The target was a bacterial GatB/YqeY domain protein.

Target sequence: MSLKLQITEDMKTAMRAKDSARLGAIRLLQAAIKQREVDERIELSDADVITAIEKMLKQRRDSIAAYESANRTDLADVEKYEVSVLQEYLPQQLTEAEILSILDQVVSDTGAAGVKDMGKVMAAIKPLVAGKADMGKISGLIKTRLA

Starting minibinder sequence: SKDAEEVSELTARAMIKLQNGEGASREIFELRDKFVKIGGMPAFDASHLMRQAQIIELDDTLSDKEKREKVMALLEEAAEIYASR

In silico complex, binder last:
């Protein structure tokens, strides 16, 4: 079953259950997919859908950080709920231990020694963790590792 | 300011589309993102109103007329909140 079909079935399930919060989050995802399909005149593959979800997640994480810094946890919680729904469609996420193991290998392979090498490390780790980890978490782990 | 000009332009485009019986999904998405980037209490509240507008435009239990009326009201409220900053 494709991700687009799974998302559609989940929308119908949320509608039948009258789960308005979940239905809203799923509809936002469907709209992003449809907008890109219309603009580019294509059908998104599962990989394209995952990319769209990652973009939506980055935007929501940026919003969460901004809202929390202003003590607007009410608004941050709304964004966090949307994040939780979107994450359901990503591949199984890597644990922190798995991420750190991959990071250690990347640092070894690239010869990274300090924070100035962060771009090099990010470029090397990204294909290994794409769709399987929060890239904001990855960025933080890299900064800590190269400090 | 450049932010105030961009917000004003996007809002005007969205309202014109709605008055013409069209959807304004792209403008509403851009406004939601823009308000978060501007930041501060009025802009954050305005961003949340734009999220609500996105949900309304996608609600297939509403007629097109109901969608336009509800979304127009949210745009007006967001503009009012932001202008009062």
């Amino acid at each position: 079953m494709s991700l687009k079909l799974q998302i559609t079935e989940d929308m119908k399930t949320a509608m039948r259950a009258k789960d308005s919060a979940r239905l809203g989050a799923i509809r936002l995802l469907q709209a992003a997919i449809k907008q890109r399909e219309v603009d580019e005149r294509i059908e998104l593959s599962d990989a394209d859908v995952i990319t769209a979800i990652e973009k939506m997640l980055k935007q929501r994480r940026d919003s969460i950080a901004a809202y929390e810094s202003a003590n607007r946890t009410d608004l941050a919680d709304v964004e966090k709920y949307e994040v939780s729904v979107l994450q359901e469609y990503l591949p199984q996420q890597l644990t922190e231990a798995e991420i750190l193991s991959i990071l250690d290998q990347v640092v070894s392979d690239t010869g990274a020694a300090g924070v100035k090498d962060m771009g090099k490390v990010m470029a090397a780790i990204k294909p290994l963790v794409a769709g399987k980890a929060d890239m904001g978490k990855i960025s933080g782990l890299i900064k800590t590792r190269l400090a | 300011s450049k932010d105030a000009e961009e917000v004003s332009e996007l809002t005007a485009r969205a309202m014109i589309k709605l008055q013409n019986g069209e959807g304004a999904s792209r403008e509403i998405f851009e406004l939601r993102d823009k308000f978060v980037k501007i930041g501060g209490m009025p802009a954050f509240d305005a961003s949340h109103l734009m999220r609500q507008a996105q949900i309304i435009e996608l609600d297939d239990t509403l007629s097109d007329k109901e969608k336009r009326e509800k979304v127009m009201a949210l745009l007006e409220e967001a503009a009012e909140i932001y202008a009062s900053r």

All structures and binding outcomes described here were computed rather than measured.

When D59→Q was applied to the starting binder, which served as the first baseline, binding was predicted to weaken. D59 lay in the loop after binder helix 3 and formed a salt bridge with target R27. Glutamine is polar but lacks the charge for that pairing, a likely reason why the mutant could not be placed reliably on the target.

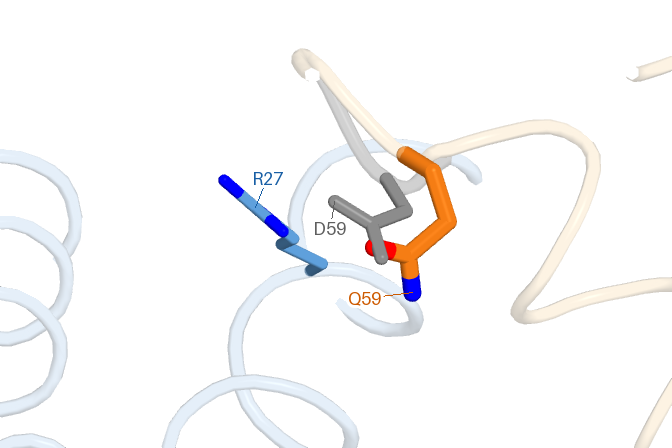
Binder swap D59→Q beside target R27, with the old side chain in gray, the new one in orange and the target residue in blue. Each close-up shows one of several predicted models, with close polar atoms joined by dashes; the description keeps to bonds found in a majority of the models.

Modelling estimated that V36→L diminished binding. V36, in binder helix 2, rested against target S63, whereas the leucine mutant had no dependable binding geometry. The longer side chain may have been difficult to fit so close to the target helix.

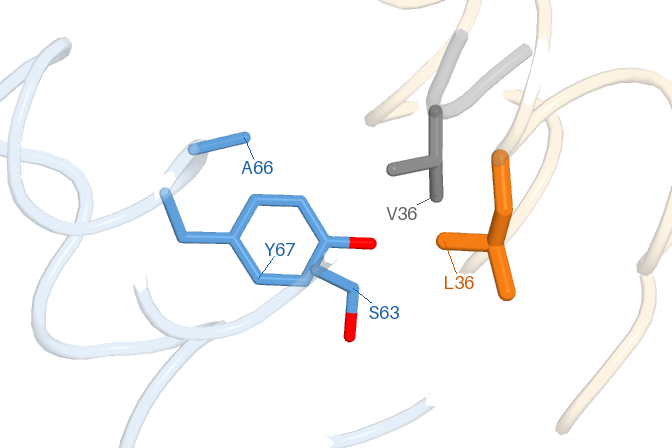
Binder swap V36→L with target S63, A66 and Y67.

After R26→K, the binder showed roughly the same predicted affinity as the baseline, which was retained. R26, in binder helix 2, had formed a salt bridge with target D39, while lysine only grazed target Q35. That bridge therefore seemed dispensable, at least when the position stayed positively charged.

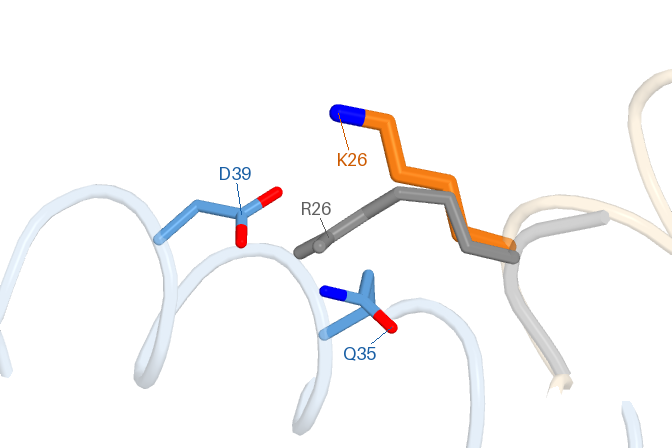
Binder swap R26→K with target Q35 and D39.

With I55→N, recognition of the target was expected to continue essentially unaltered. I55, in binder helix 3, lay against target G24 and L28, but the polar asparagine found no lasting partner. Binder R51 also lost target V78, and binder L58 lost target A31, while binder V36 gained contact with target Y67. These changes did not readily explain the neutral result, and the swap was not kept.

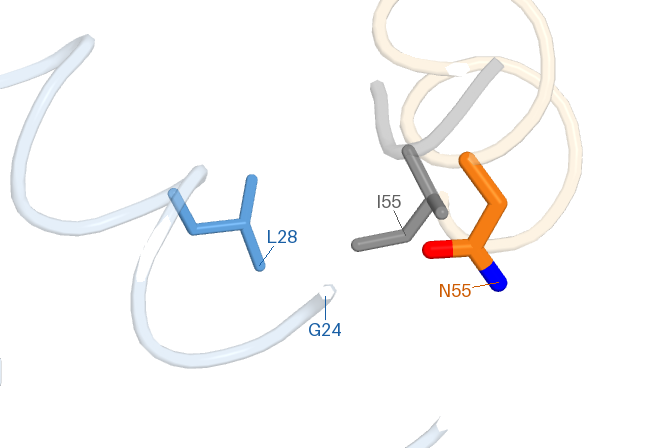
Binder swap I55→N with target G24 and L28.

For D59→L, computed binding was lower. Leucine is close to aspartate in size but cannot form the salt bridge to target R27, and no convincing complex emerged. Together with the glutamine mutant, this suggested that the binder loop needed the negative charge.

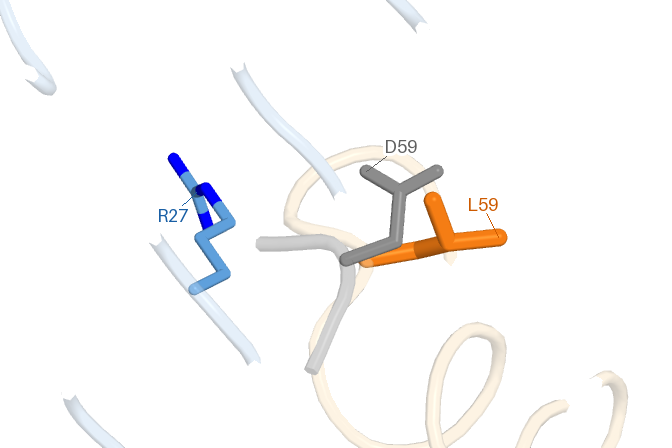
Binder swap D59→L with target R27.

R26→L was predicted to be strongly detrimental relative to the baseline. The swap removed the binder's charged partner for target D39, and the mutant's placement became uncertain. Because lysine had been tolerated without that salt bridge, the penalty probably reflected the exchange of a flexible, positive side chain for a hydrophobic one beside a polar target surface.

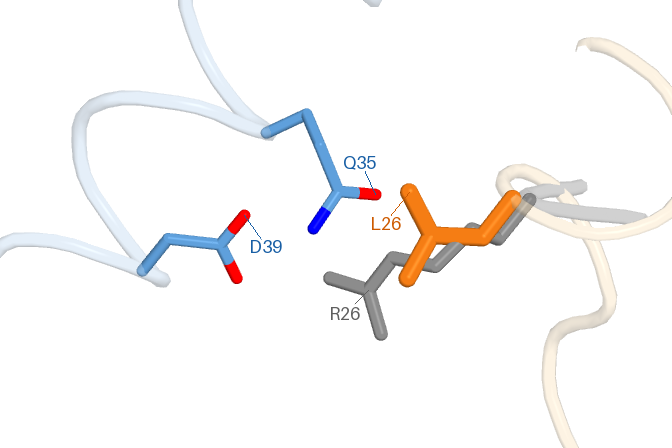
Binder swap R26→L, overlaid on the earlier design's pose, with target Q35 and D39.

When L58→V was applied, modelled binding strengthened greatly, and this mutant became the baseline. L58, at the end of binder helix 3, had contacted target R27, L28 and A31 and made a backbone hydrogen bond to R27. Valine stayed against R27 and A31 but gave up the rest. The shorter side chain may have seated more comfortably on the target helix, although the contacts alone did not account for so large a gain.

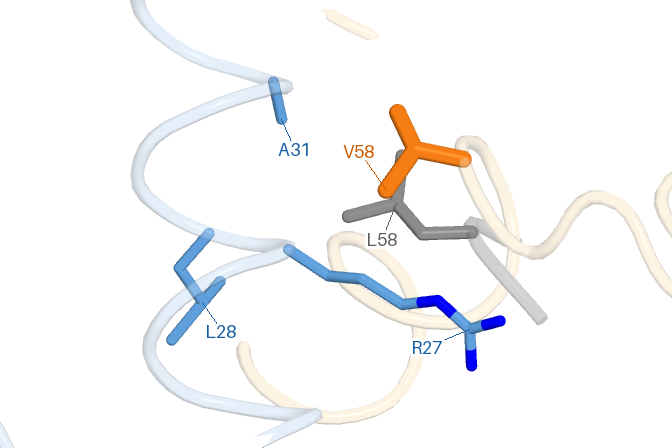
Binder swap L58→V with target R27, L28 and A31.

The calculations estimated that R32→Y sharply diminished binding. R32, in binder helix 2, had formed salt bridges with target E79 and E82, despite lying near the like-charged target R60. Tyrosine merely brushed target D62, and the binder shifted. Binder F44 picked up target R72 and L75, and binder S47 traded its hydrogen bond to target Y67 for contact with target S63. Binder V36 and D45 lost target S63 and R72, respectively. The arginine thus appeared to help set the binder's position.

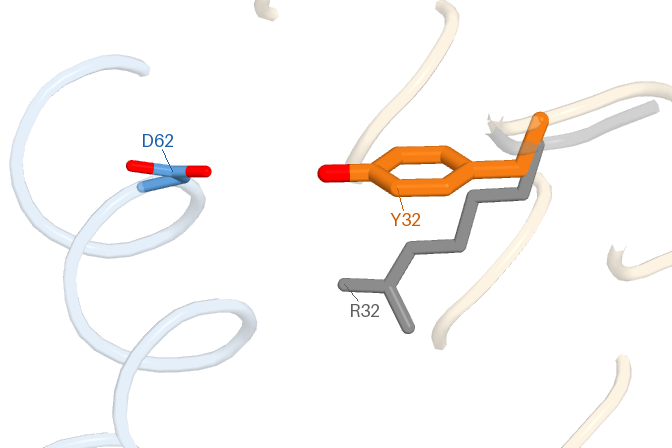
Binder swap R32→Y with target D62, the old binder being superimposed on the new pose.

After H48→I, the binder showed a large loss in predicted affinity. H48, in binder helix 3, had leaned on target L75, and the mutant yielded no trustworthy arrangement of the two proteins. Although isoleucine might seem a natural neighbor for leucine, the site may have depended on the flat shape or polarity of the histidine ring.

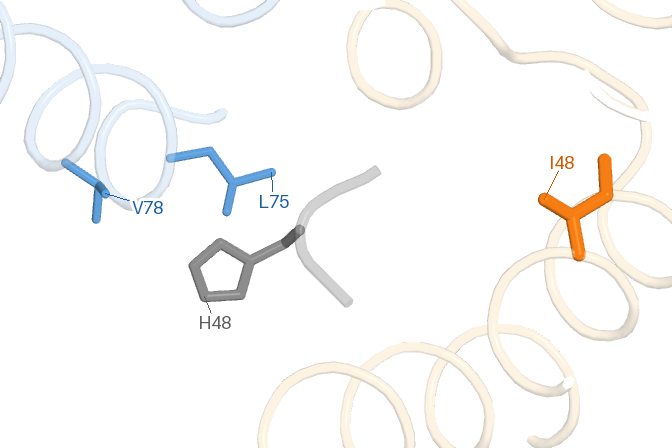
Binder swap H48→I, overlaid on the earlier design's pose, with target L75 and V78.

With D59→I, recognition was expected to deteriorate severely. In this baseline, binder D59 both lay against target R27 and paired with its charge, whereas isoleucine held no consistent contact. Neighboring binder D60 took up a salt bridge to R27, and binder Q54 lost target L28. An acid one position along the loop was apparently a poor substitute.

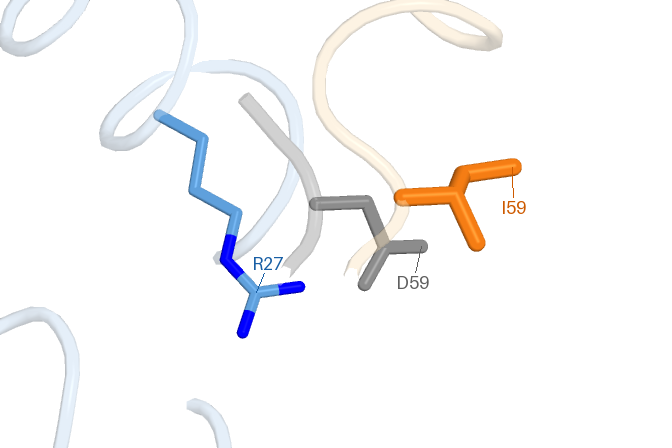
Binder swap D59→I with target R27.

For R32→I, computed binding was much lower. A short hydrophobic side chain could not replace the binder arginine's salt bridges to target E79 and E82, and the complex was poorly defined. With aromatic and aliphatic replacements both heavily penalized, reach and positive charge seemed to be what mattered here.

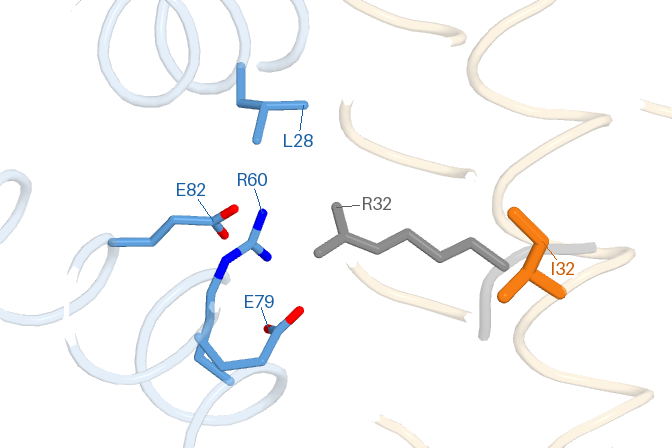
Binder swap R32→I, overlaid on the earlier design's pose, with target L28, R60, E79 and E82.

M41→E was predicted to be beneficial for binding and joined L58→V in the baseline. M41, early in binder helix 3, had rested on R72 in a target loop. Glutamate made only marginal contact with that arginine, so the gain could not be assigned to a new salt bridge. Longer-range attraction was a plausible cause, supplementing the existing pairing of binder D45 with target R72.

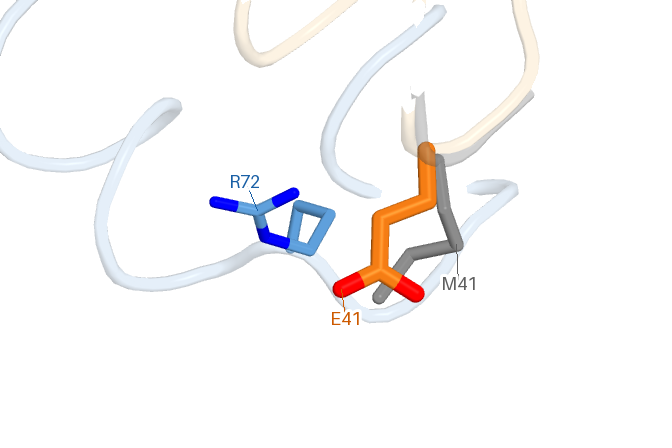
Binder swap M41→E with target R72.

When F44→L was applied, predicted binding persisted almost unchanged, and the baseline kept phenylalanine. F44, in binder helix 3, covered target A66, Y67 and A70. Leucine retained A66 and Y67 but not A70, and the hydrogen bond from binder S47 to target Y67 disappeared. A smaller hydrophobic side chain seemed to cover enough of this patch.

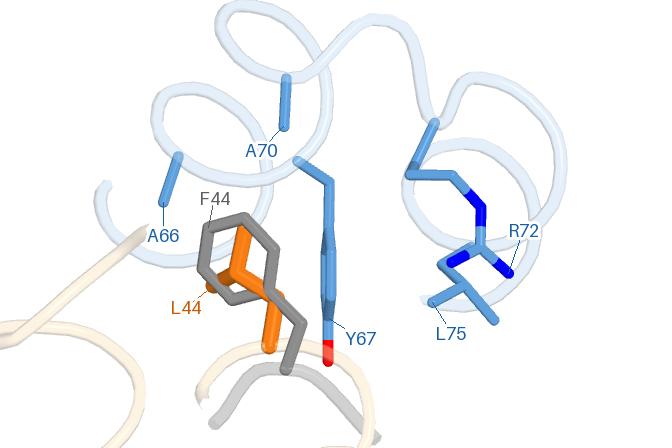
Binder swap F44→L with target A66, Y67, A70, R72 and L75.

Modelling indicated that V36→S greatly diminished binding. The binder's valine had sat snugly against target S63, which the smaller, polar serine scarcely reached. Since leucine had also been unfavorable in the starting design, the position appeared to suit a compact nonpolar side chain that filled the gap without crowding it.

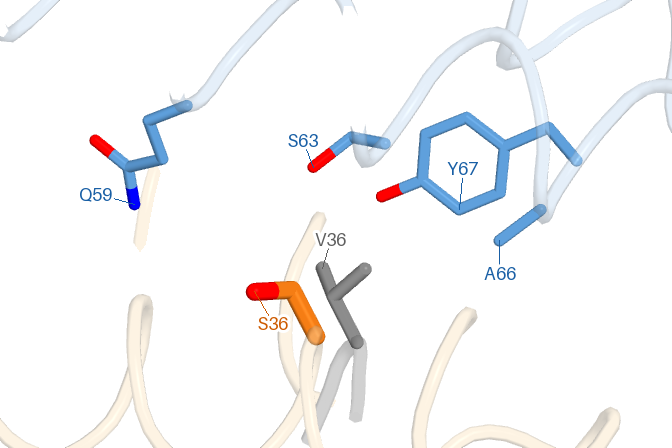
Binder swap V36→S with target Q59, S63, A66 and Y67.

After I55→S, the binder lost predicted affinity relative to the baseline. I55 had spanned target G24, R27 and L28, while serine only skimmed L28. Binder R51 and Q54 also lost target L28, binder V58 exchanged target A31 for L28, and binder D60 came against target R27. Lost nonpolar bulk might have contributed, but the earlier tolerance of asparagine suggested that its importance depended on the replacement or on the surrounding binder sequence.

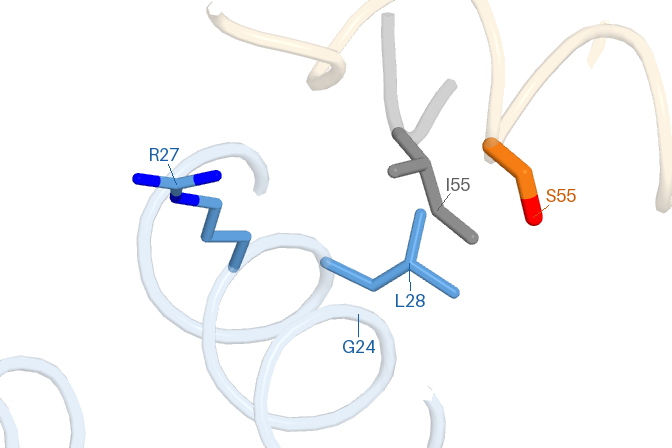
Binder swap I55→S with target G24, R27 and L28.

With Q54→L, recognition was expected to improve, and the swap was carried forward with M41→E/L58→V. Both glutamine and leucine at this site in binder helix 3 contacted target L28, but leucine offered it a fully nonpolar partner. In addition, F29 in binder helix 2 now settled against target A31, A32 and Q35. The gain may have come from the better hydrophobic match, the recruitment of F29, or both.

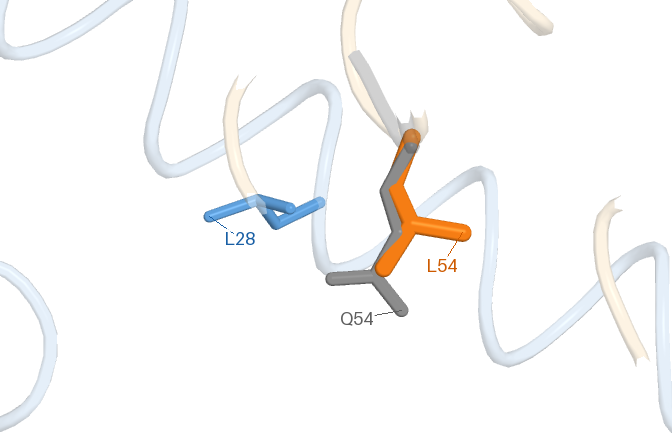
Binder swap Q54→L with target L28.

For F44→L, now made in the baseline containing L54, computed binding held about steady. As before, leucine kept the ring's contacts with target A66 and Y67 but lost A70, and binder S47 no longer hydrogen-bonded to target Y67. The repeat supported the inference that an aromatic ring was optional here, though the swap was not adopted.

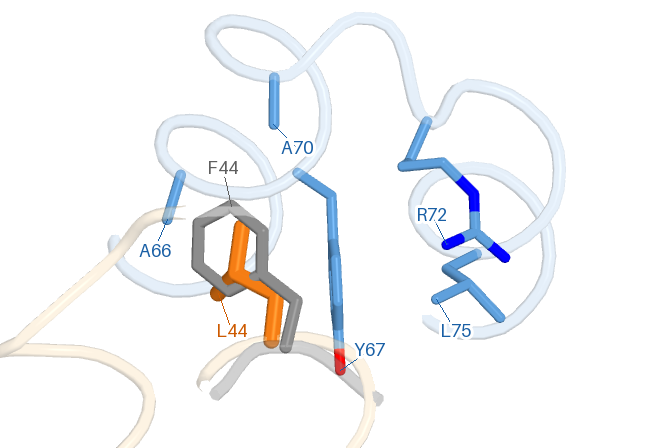
Binder swap F44→L with target A66, Y67, A70, R72 and L75.

I55→S, repeated on this same baseline, was predicted to be highly detrimental. Isoleucine's close fit against target G24, R27 and L28 gave way to glancing contacts, and binder R51 lay less closely against target E82. Glycine leaves a hollow on a helix surface that a bulky side chain can fill. Filling it may have mattered more once the adjacent binder position 54 was also hydrophobic.

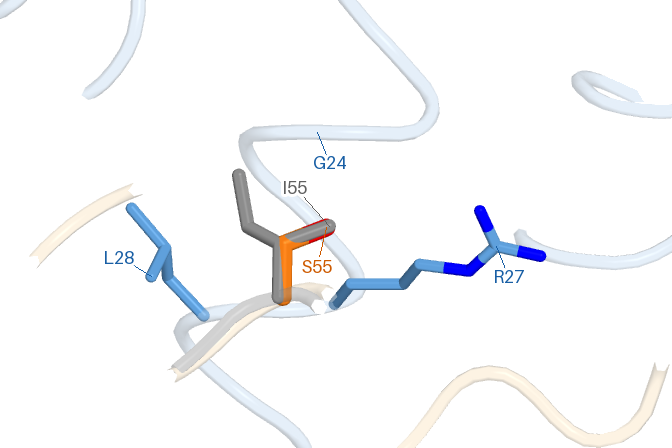
Binder swap I55→S with target G24, R27 and L28.

When R51→Y was applied, modelled binding weakened. R51, in binder helix 3, stretched along target L28, V78 and E82 and formed a salt bridge with E82. Tyrosine touched the same residues without the charge pairing. Binder D33 gained a salt bridge to target R60, and binder V36 and V58 reached target Y67 and L28, respectively. However, binder F29, L54 and I55 lost their respective contacts with target Q35, L28 and R27. Arginine's nonpolar stem and charged tip probably suited this mixed surface better.

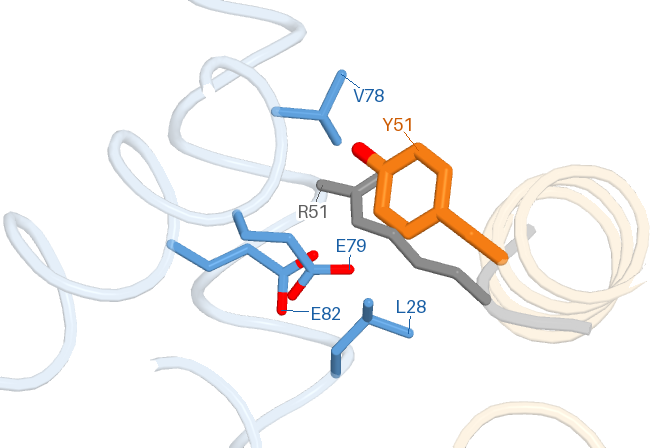
Binder swap R51→Y with target L28, V78, E79 and E82.

The best design overall carried M41→E/Q54→L/L58→V. It was predicted to bind far better than the starting binder, and its interface was modelled with confidence.

Final binder sequence: SKDAEEVSELTARAMIKLQNGEGASREIFELRDKFVKIGGEPAFDASHLMRQALIIEVDDTLSDKEKREKVMALLEEAAEIYASR

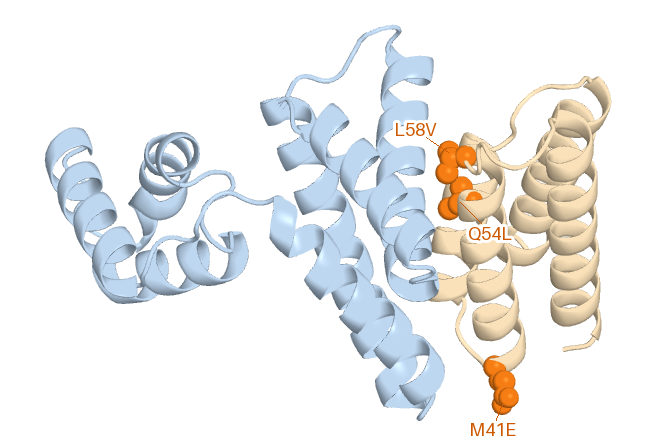
The whole final complex, with the target in pale blue, the binder in pale orange and the side chains that differ from the start as orange spheres.

Taken together, the predictions favored a binder that covered the target helix around G24, L28 and A31 with well-sized hydrophobic side chains. Leucine was preferred to glutamine at binder position 54, and valine was strongly preferred to leucine at 58, with binder F29 extending the patch. Isoleucine at 55 was favored over serine in the later baselines, although asparagine was tolerated at the start. Elsewhere on the binder, the predictions favored a compact valine at 36 against target S63, and histidine over isoleucine at 48 against target L75. Position 44 accepted either phenylalanine or leucine on target A66 and Y67.

Around these contacts, the predictions favored complementary charges: binder D59 for target R27, binder R32 and R51 for target E79 and E82, and binder E41 and D45 near target R72. Binder position 26 accepted arginine or lysine, and in the final complex it made a backbone hydrogen bond to target Q35. The binder swaps to avoid, on this computed evidence, were uncharged replacements at 26, 32, 51 or 59, a larger or a small polar side chain at 36, isoleucine at 48 and serine at 55.